Mutating an antibody Fv against HesB

The target, the Fe-S cluster assembly protein HesB from Nocardioides: MLTMTENARDILRKIPDQPDQPAGAGLRIARSRGSRSTFTTALADAPRRGDEIVDHDGARVFLGPVAARRFTDARLDARTDVVGRIQFVVKHGS

The starting antibody Fv: VH: EVQLVQSGAELKKPGESLKISCKASGYDFDLYTIVWVRQMPGEGLEWMGSINPAESITRYSLSFEGRVTFSVDKSTTTAYLQWSSLKVSDSAIYYCAREPAIPSPENKFQPWGQGTLVTVSS VL: DIVMTQSPSSLSASVGDRVTITCRASQSISSYLNWYQQKPGKAPKVLIYAASSLQSGIPSRFSGSGSGSHFTLTISSLQPEDFATYYCQEYFSLYHSTFGQGTKVEIK

This is the structural model for those sequences.
Amino acid sequence: MLTMTENARDILRKIPDQPDQPAGAGLRIARSRGSRSTFTTALADAPRRGDEIVDHDGARVFLGPVAARRFTDARLDARTDVVGRIQFVVKHGS
Amino acid sequence: EVQLVQSGAELKKPGESLKISCKASGYDFDLYTIVWVRQMPGEGLEWMGSINPAESITRYSLSFEGRVTFSVDKSTTTAYLQWSSLKVSDSAIYYCAREPAIPSPENKFQPWGQGTLVTVSS
Amino acid sequence: DIVMTQSPSSLSASVGDRVTITCRASQSISSYLNWYQQKPGKAPKVLIYAASSLQSGIPSRFSGSGSGSHFTLTISSLQPEDFATYYCQEYFSLYHSTFGQGTKVEIK
């Protein structure tokens, strides 16, 4: 099962509480169209049909079918990149 | 209600320093960046750069790097734009705006502050 | 840097007219383009995001289209309150963003 660091969980819990976000919002992780090894992370209003849902007290992640299989023992973290954007990264086996 | 409220108009002389503010309310300050936009009299909008308030990471347009400084005070959820030495060519309206810190195809600047008029004259 | 060029720089039109404003990017920006409206003495507000998505609360007479490097904002039936300046904005670039120079729409 995908796990989350405290930092990722704390950020993701806040998303459905934002005034301009739906109550069911979360982070969706799915395979990039046209790629076998690239995954996208993006905010989503709700899970798509067939997504696996990981939810810890309002910190929601929606895993597309490929992502759900790929990230079984992975850990999700959040970090700020050099231009000030919050990026979600998945690390295997940690 | 999500709001950005900017400090009032400034009348300054060349060479003086200035710090103007943008007070954010109604949302989690750390989830969004604050963007600064200049509008010179009778002209269009110019992106100046942005600041991520969680870690104070800044991004400056090449035209403004070294000319202005962005900062934040997280305890008051306020962003600042400052000059160490104003020039007459700094006379403009300065807007702050909110941008998502999490990258999204639906990225947009919303809301905007009301603008701060800065007039620099001898 | 990406250069955003709007056409026309200004136009005059009558109430009820269909108005078209274009925005061209110096390279492909996919659909990472917004349209803003600014009325005199007011802050800008977003009309269209992601090239074609209508912002909540914006009248349906506003529409956006295009992708790549050529984009269009259309006002299907110009109203007196649409007297404003319109800006496109790219957010494709990693390190900065760019506005078009603006298009002033005058009624009459």

HC and LC mark antibody residues, numbered sequentially along the heavy and light chains, and residues without a prefix belong to the target. The site includes a helix bearing Lys14, a loop from Gln18 to Asp20, a strand bearing Leu43, and the stretch from Thr80 to Phe88. CDR-H1 meets the helix and loop, CDR-H2 and CDR-L3 approach Val83, and CDR-H3 lies along Ile86. All structures here are computed, so every effect on binding is a prediction rather than a measurement.

Each candidate is compared with the parent sequence, the best design up to that point.

With alanine in place of HC Gly26 and proline in place of HC Ala101, is predicted binding stronger or weaker? Much weaker. HC Gly26 only grazes Pro19, but HC Ala101 in CDR-H3 rests against Ile86 and shares a backbone hydrogen bond with it. The candidate has no reliable docked structure. Proline lacks an amide hydrogen and restricts the backbone, which could disrupt that pairing, though either mutation may be responsible.

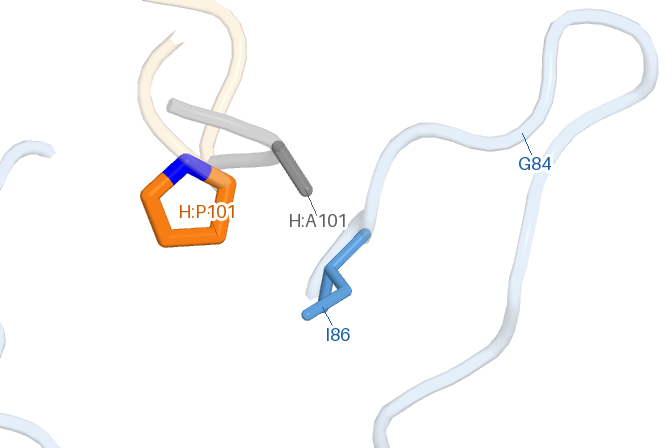
Proline in place of HC Ala101 near Gly84 and Ile86, with the old side chain gray, the new one orange and target residues blue. Here and below, any dashes link polar atoms that lie close in one sampled model; a bond that most other predictions lack is treated as absent in the text.

Would methionine in place of HC Tyr32, with phenylalanine in place of HC Ala101, be expected to mature affinity? No, predicted affinity erodes sharply. HC Tyr32 in CDR-H1 lightly touches Gln18 and Asp20 in the parent, while the candidate cannot be placed with confidence. A ring may be too bulky where alanine sits so close to Ile86, but the two effects are not separated.

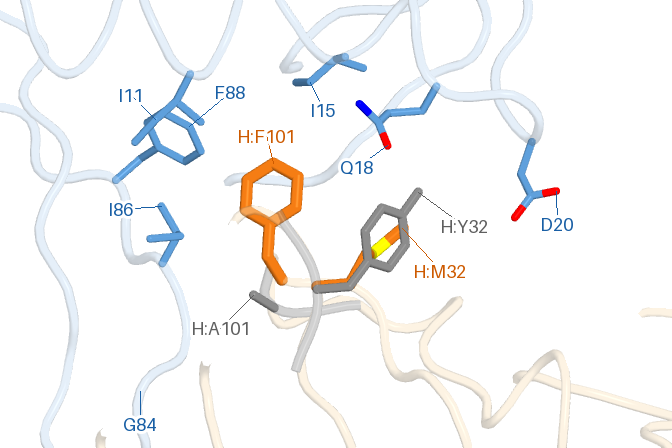
Phenylalanine at HC 101 and methionine at HC 32, with Gln18, Asp20 and Ile86.

Any predicted binding penalty from lysine in place of HC Tyr32? Yes, a large one. Lysine might seem a natural partner for Asp20, yet no dependable binding arrangement emerges. The tyrosine's faint contacts do not explain this, and its ring may help shape the antibody's loops.

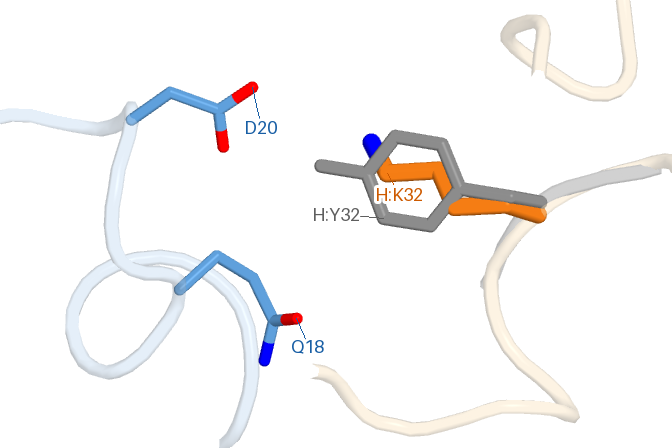
Lysine at HC 32, laid onto the parent's pose beside Gln18 and Asp20.

Stronger or weaker in the model: threonine in place of HC Ser104, with asparagine in place of HC Glu106? Stronger. Neither original CDR-H3 residue holds a steady contact. Threonine now leans on Leu43, asparagine brushes Asp45, and HC Tyr32 settles against Gln18. An added methyl group suits a leucine neighbor, and removing an acid near Asp45 may relieve repulsion. Both mutations enter the parent sequence.

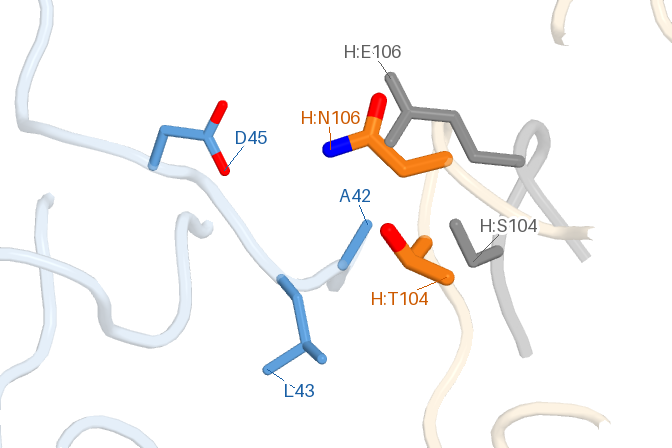
Threonine at HC 104 and asparagine at HC 106, with Ala42, Leu43 and Asp45.

Does predicted affinity mature with threonine in place of HC Tyr27 and glycine in place of LC Leu94? No, it erodes severely. HC 27 loses a light touch on Pro19, and LC 94 trades packing against Val83 for a backbone hydrogen bond to Arg85. New salt bridges form elsewhere, from HC Asp30 to Lys14 and HC Glu99 to Arg85. Perhaps they cannot repay the loss of two large side chains that support their loops.

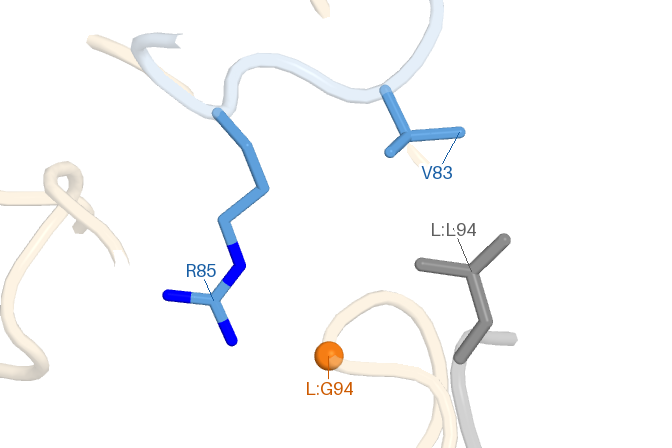
Glycine in place of LC Leu94, with Val83 and Arg85.

Is a binding penalty predicted for serine in place of HC Asp28 and phenylalanine in place of HC Leu31? Yes, a heavy one. HC Asp28 forms a salt bridge with Lys14 and a backbone hydrogen bond to Gln18, and HC Leu31 nestles against both. The candidate finds no convincing position on the target. Serine gives up the charge and phenylalanine may crowd the helix, so either could be the cause.

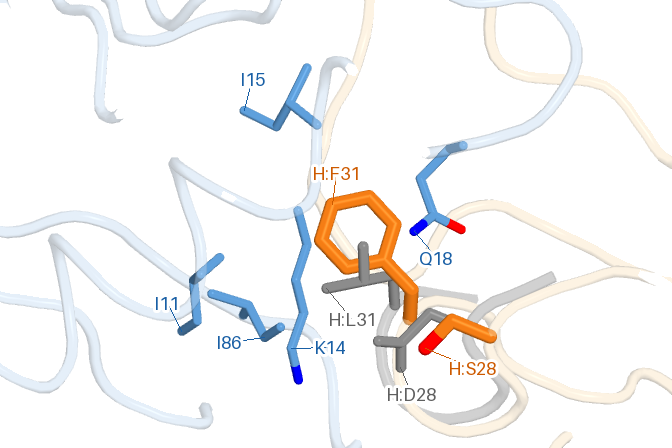
Serine at HC 28 and phenylalanine at HC 31, with Lys14, Ile15 and Gln18.

Which word fits the computed binding with phenylalanine in place of HC Tyr27 and valine in place of HC Leu31, stronger or weaker? Weaker, by far. Both changes look conservative, yet the docking becomes uncertain. HC Tyr27 only skims Gln18 and Pro19, so the likelier explanation is that valine fits poorly against Lys14 and Gln18, although it is not tested alone.

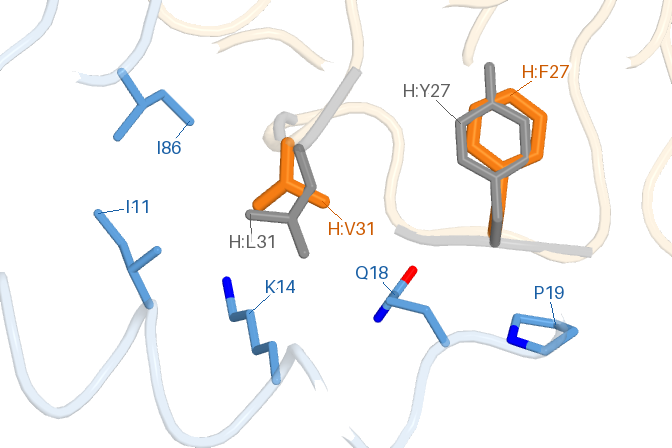
Valine at HC 31 and phenylalanine at HC 27, laid onto the parent's pose near Lys14, Gln18 and Pro19.

Would arginine in place of LC Tyr95 count as affinity-maturing? No, predicted affinity stays about flat. The tyrosine in CDR-L3 lies against Val83, whereas arginine makes no lasting contact. That packing apparently contributes little, and the parent is kept.

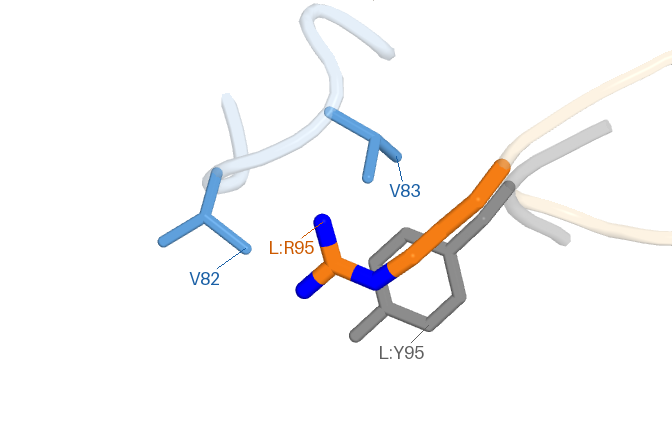
Arginine in place of LC Tyr95, with Val82 and Val83.

Any modeled penalty from leucine in place of HC Thr33? None; it is a bonus. Threonine in CDR-H1 scarcely reaches Gly84, while leucine lies against Arg85, whose long side chain offers nonpolar surface. HC Glu99 gains a salt bridge with Arg85, HC Pro100 a backbone hydrogen bond to it, and HC Glu55 a hydrogen bond to Thr80. Leucine seems to help its neighbors engage, and it joins the parent sequence.

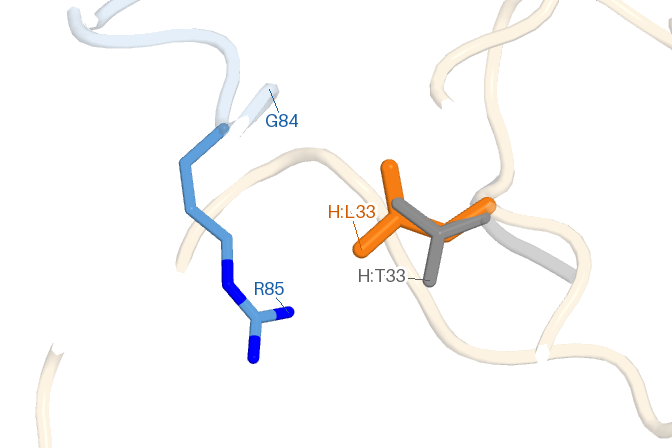
Leucine in place of HC Thr33, with Gly84 and Arg85.

Does aspartate in place of HC Glu99 make predicted binding stronger or weaker? Weaker. The salt bridge to Arg85 survives, but HC Pro103 loses its backbone hydrogen bond with Leu43 and rests against Arg85 instead. The shorter acid may pull CDR-H3 out of position to reach its partner.

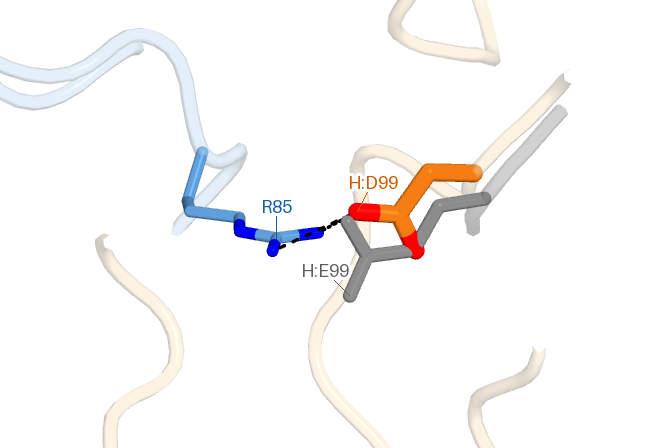
Aspartate in place of HC Glu99, with Arg85.

Is affinity expected to mature with threonine in place of HC Leu33 and tyrosine in place of LC Phe92? No, it is expected to erode. LC 92 has no steady target contact with either ring. Threonine returns to grazing Gly84, and the bonds that HC Glu55, HC Glu99 and HC Pro100 gained with leucine disappear. This mirrors the earlier single mutation and points to HC 33.

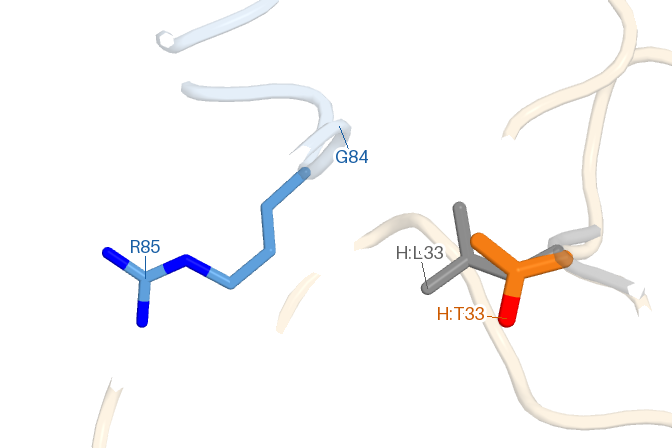
Threonine in place of HC Leu33, with Gly84 and Arg85.

Does asparagine in place of HC Leu31 carry a predicted penalty? Yes, a steep one. Leucine sits against Lys14 and Gln18, and with asparagine no trustworthy complex is found. The two are similar in size, which suggests that this spot needs leucine's nonpolar surface and particular shape.

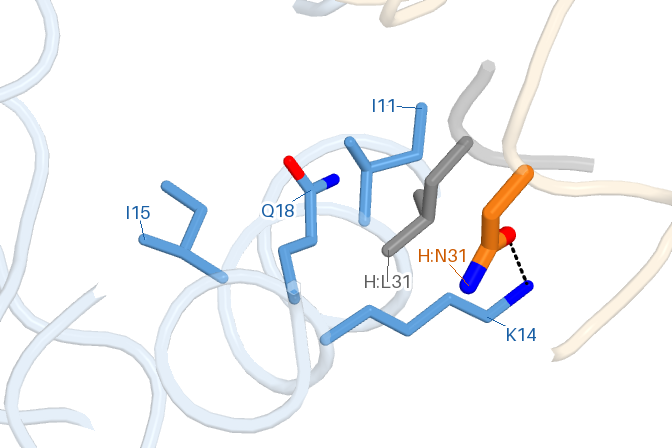
Asparagine in place of HC Leu31, with Ile11, Lys14, Ile15 and Gln18.

With tyrosine in place of both HC Ile102 and HC Pro103, is modeled binding stronger or weaker? Weaker. Isoleucine fills a hydrophobic patch made of Ile15, Leu43, Ile86 and Phe88, and its replacement loses Ile86 and Phe88. HC Tyr103 keeps the backbone bond with Leu43, adds a hydrogen bond to Asp81, and touches Arg85 and Gln87. Poorer filling of the patch may outweigh those gains, though neither mutation is isolated.

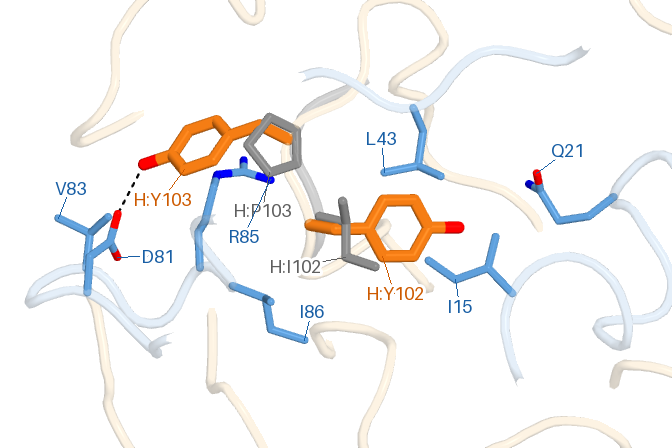
Tyrosines at HC 102 and HC 103, with Ile15, Leu43, Asp81, Arg85 and Ile86.

Would glycine in place of LC Ser30, with tyrosine in place of LC Leu94, be a maturing change? No, computed affinity is about the same. LC 30 stays clear of the target. The leucine here only brushes Val83, whereas tyrosine meets Val83 and Asp81 and hydrogen-bonds to the latter. These additions bring no evident benefit, and the parent stays.

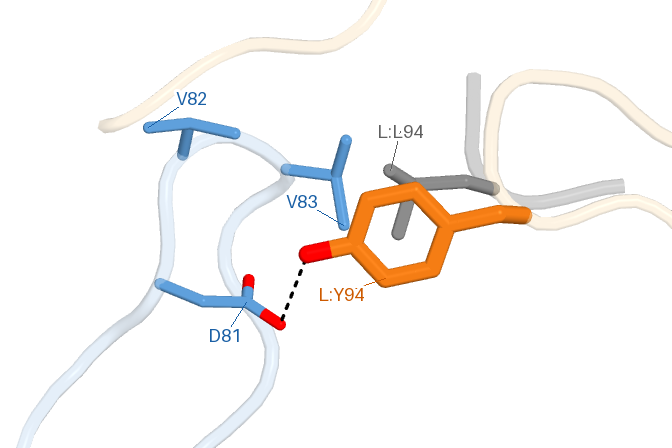
Tyrosine in place of LC Leu94, with Asp81, Val82 and Val83.

Any predicted penalty from lysine in place of both HC Pro103 and HC Asn106? None; the pair is a bonus. HC Lys103 retains the backbone bond with Leu43 and adds packing against Ala42. HC Lys106 turns a faint contact with Asp45 into a salt bridge, although HC Leu33 slips off Arg85. Charge pairing plausibly helps, but the credit cannot be divided. Both lysines are carried forward.

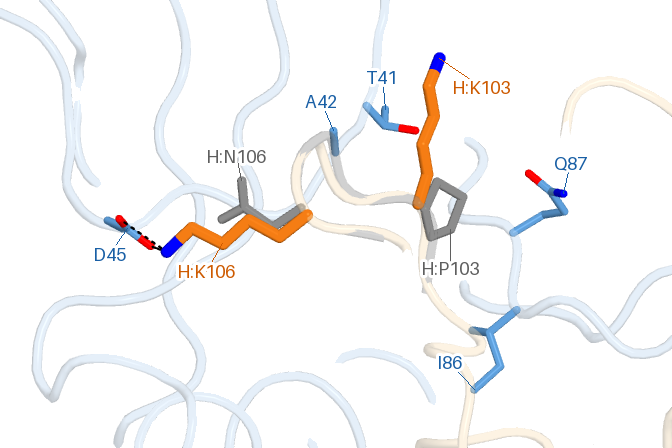
Lysines at HC 103 and HC 106, with Thr41, Ala42 and Asp45.

Stronger or weaker, as predicted: glutamine in place of HC Leu31, with tyrosine in place of HC Lys103? Far weaker. The parent touches Lys14 and Gln18 through the leucine and Ala42 through the lysine, but this candidate has no well-defined placement. An earlier candidate with HC Tyr103 still docks, while none lacking HC Leu31 does, so glutamine is the likelier cause.

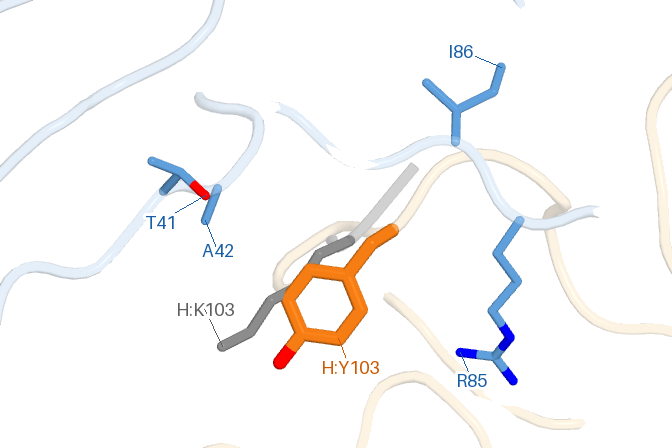
Tyrosine in place of HC Lys103, with Thr41, Ala42, Arg85 and Ile86.

Would methionine in place of HC Tyr32, with valine in place of HC Ile57, mature affinity in the model? No, it erodes affinity. Valine in CDR-H2 keeps isoleucine's contacts with Thr80, Val83 and Gly84. Methionine exchanges tyrosine's hydrogen bond to Asp20 for packing against Gln18 and Pro19. HC Lys106 and HC Lys108 now reach Asp20, and HC Leu31 reaches Ile11. However, HC Arg98 loses its salt bridge to Asp20, HC Asp28 its bond to Gln18, and HC Val2 its contact with Pro19. This rearrangement suggests that tyrosine organizes the grip on the loop, though valine may share the blame.

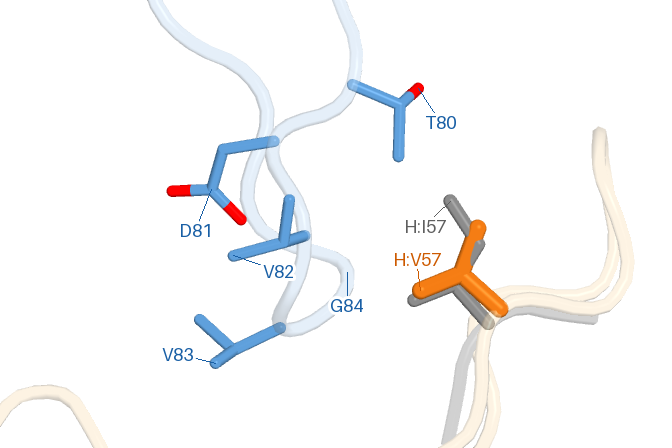
Valine in place of HC Ile57, with Thr80, Val83 and Gly84.

Is there a computed penalty for tryptophan in place of HC Lys103? Yes, a penalty. Tryptophan preserves the Ala42 contact and the backbone bond with Leu43, but neighboring HC Thr104 comes away from Leu43. The bulky ring probably displaces this part of CDR-H3.

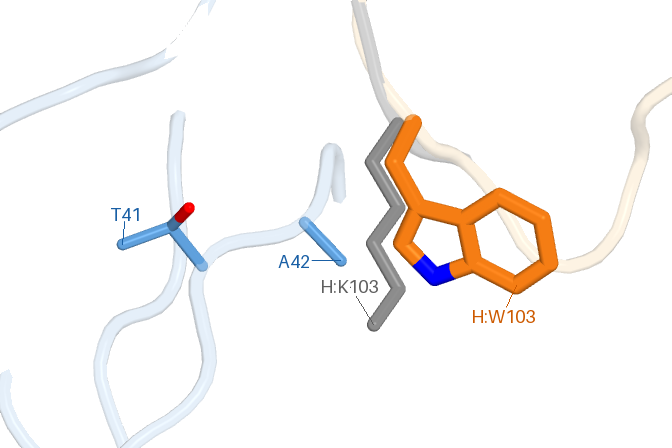
Tryptophan in place of HC Lys103, with Thr41 and Ala42.

The best design has leucine in place of HC Thr33, lysine in place of HC Pro103, threonine in place of HC Ser104 and lysine in place of HC Glu106. Its predicted binding is far stronger than the starting antibody's, and its interface is modeled with confidence.

Its sequence: VH: EVQLVQSGAELKKPGESLKISCKASGYDFDLYLIVWVRQMPGEGLEWMGSINPAESITRYSLSFEGRVTFSVDKSTTTAYLQWSSLKVSDSAIYYCAREPAIKTPKNKFQPWGQGTLVTVSS VL: DIVMTQSPSSLSASVGDRVTITCRASQSISSYLNWYQQKPGKAPKVLIYAASSLQSGIPSRFSGSGSGSHFTLTISSLQPEDFATYYCQEYFSLYHSTFGQGTKVEIK

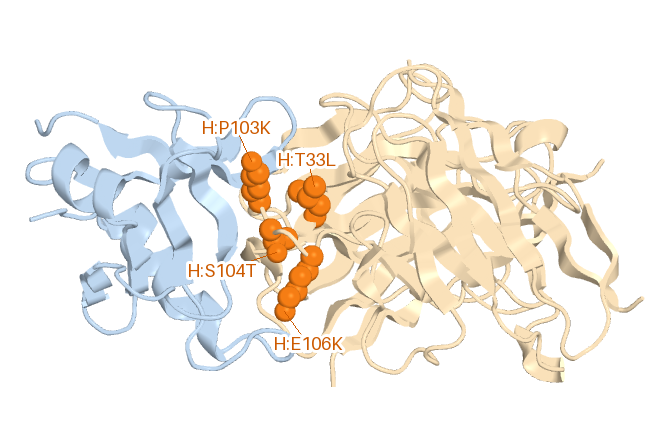
The final complex, with the target pale blue, the antibody pale orange and the side chains that differ from the start as orange spheres.

On the helix and loop side of HesB, the predictions favor leucine at HC 31 against Lys14 and Gln18, an acid at HC 28 for Lys14, and tyrosine at HC 32 with arginine at HC 98 for Asp20. In CDR-H3 they favor a small residue at HC 101 pairing with the Ile86 backbone, and isoleucine at HC 102 against Leu43, Ile86 and Phe88. Beyond these, they favor flexible lysine at HC 103, threonine at HC 104 beside Leu43, and a positive charge at HC 106 for Asp45. Arg85 is best served by the full reach of glutamate at HC 99, with leucine at HC 33 nearby.

LC 94 and LC 95 appear more tolerant, though the candidate with glycine at LC 94 fares badly. The predictions argue against replacing HC Leu31 or HC Tyr32 and against putting large rings at HC 101 through HC 103, bearing in mind that many of those mutations are seen only in pairs.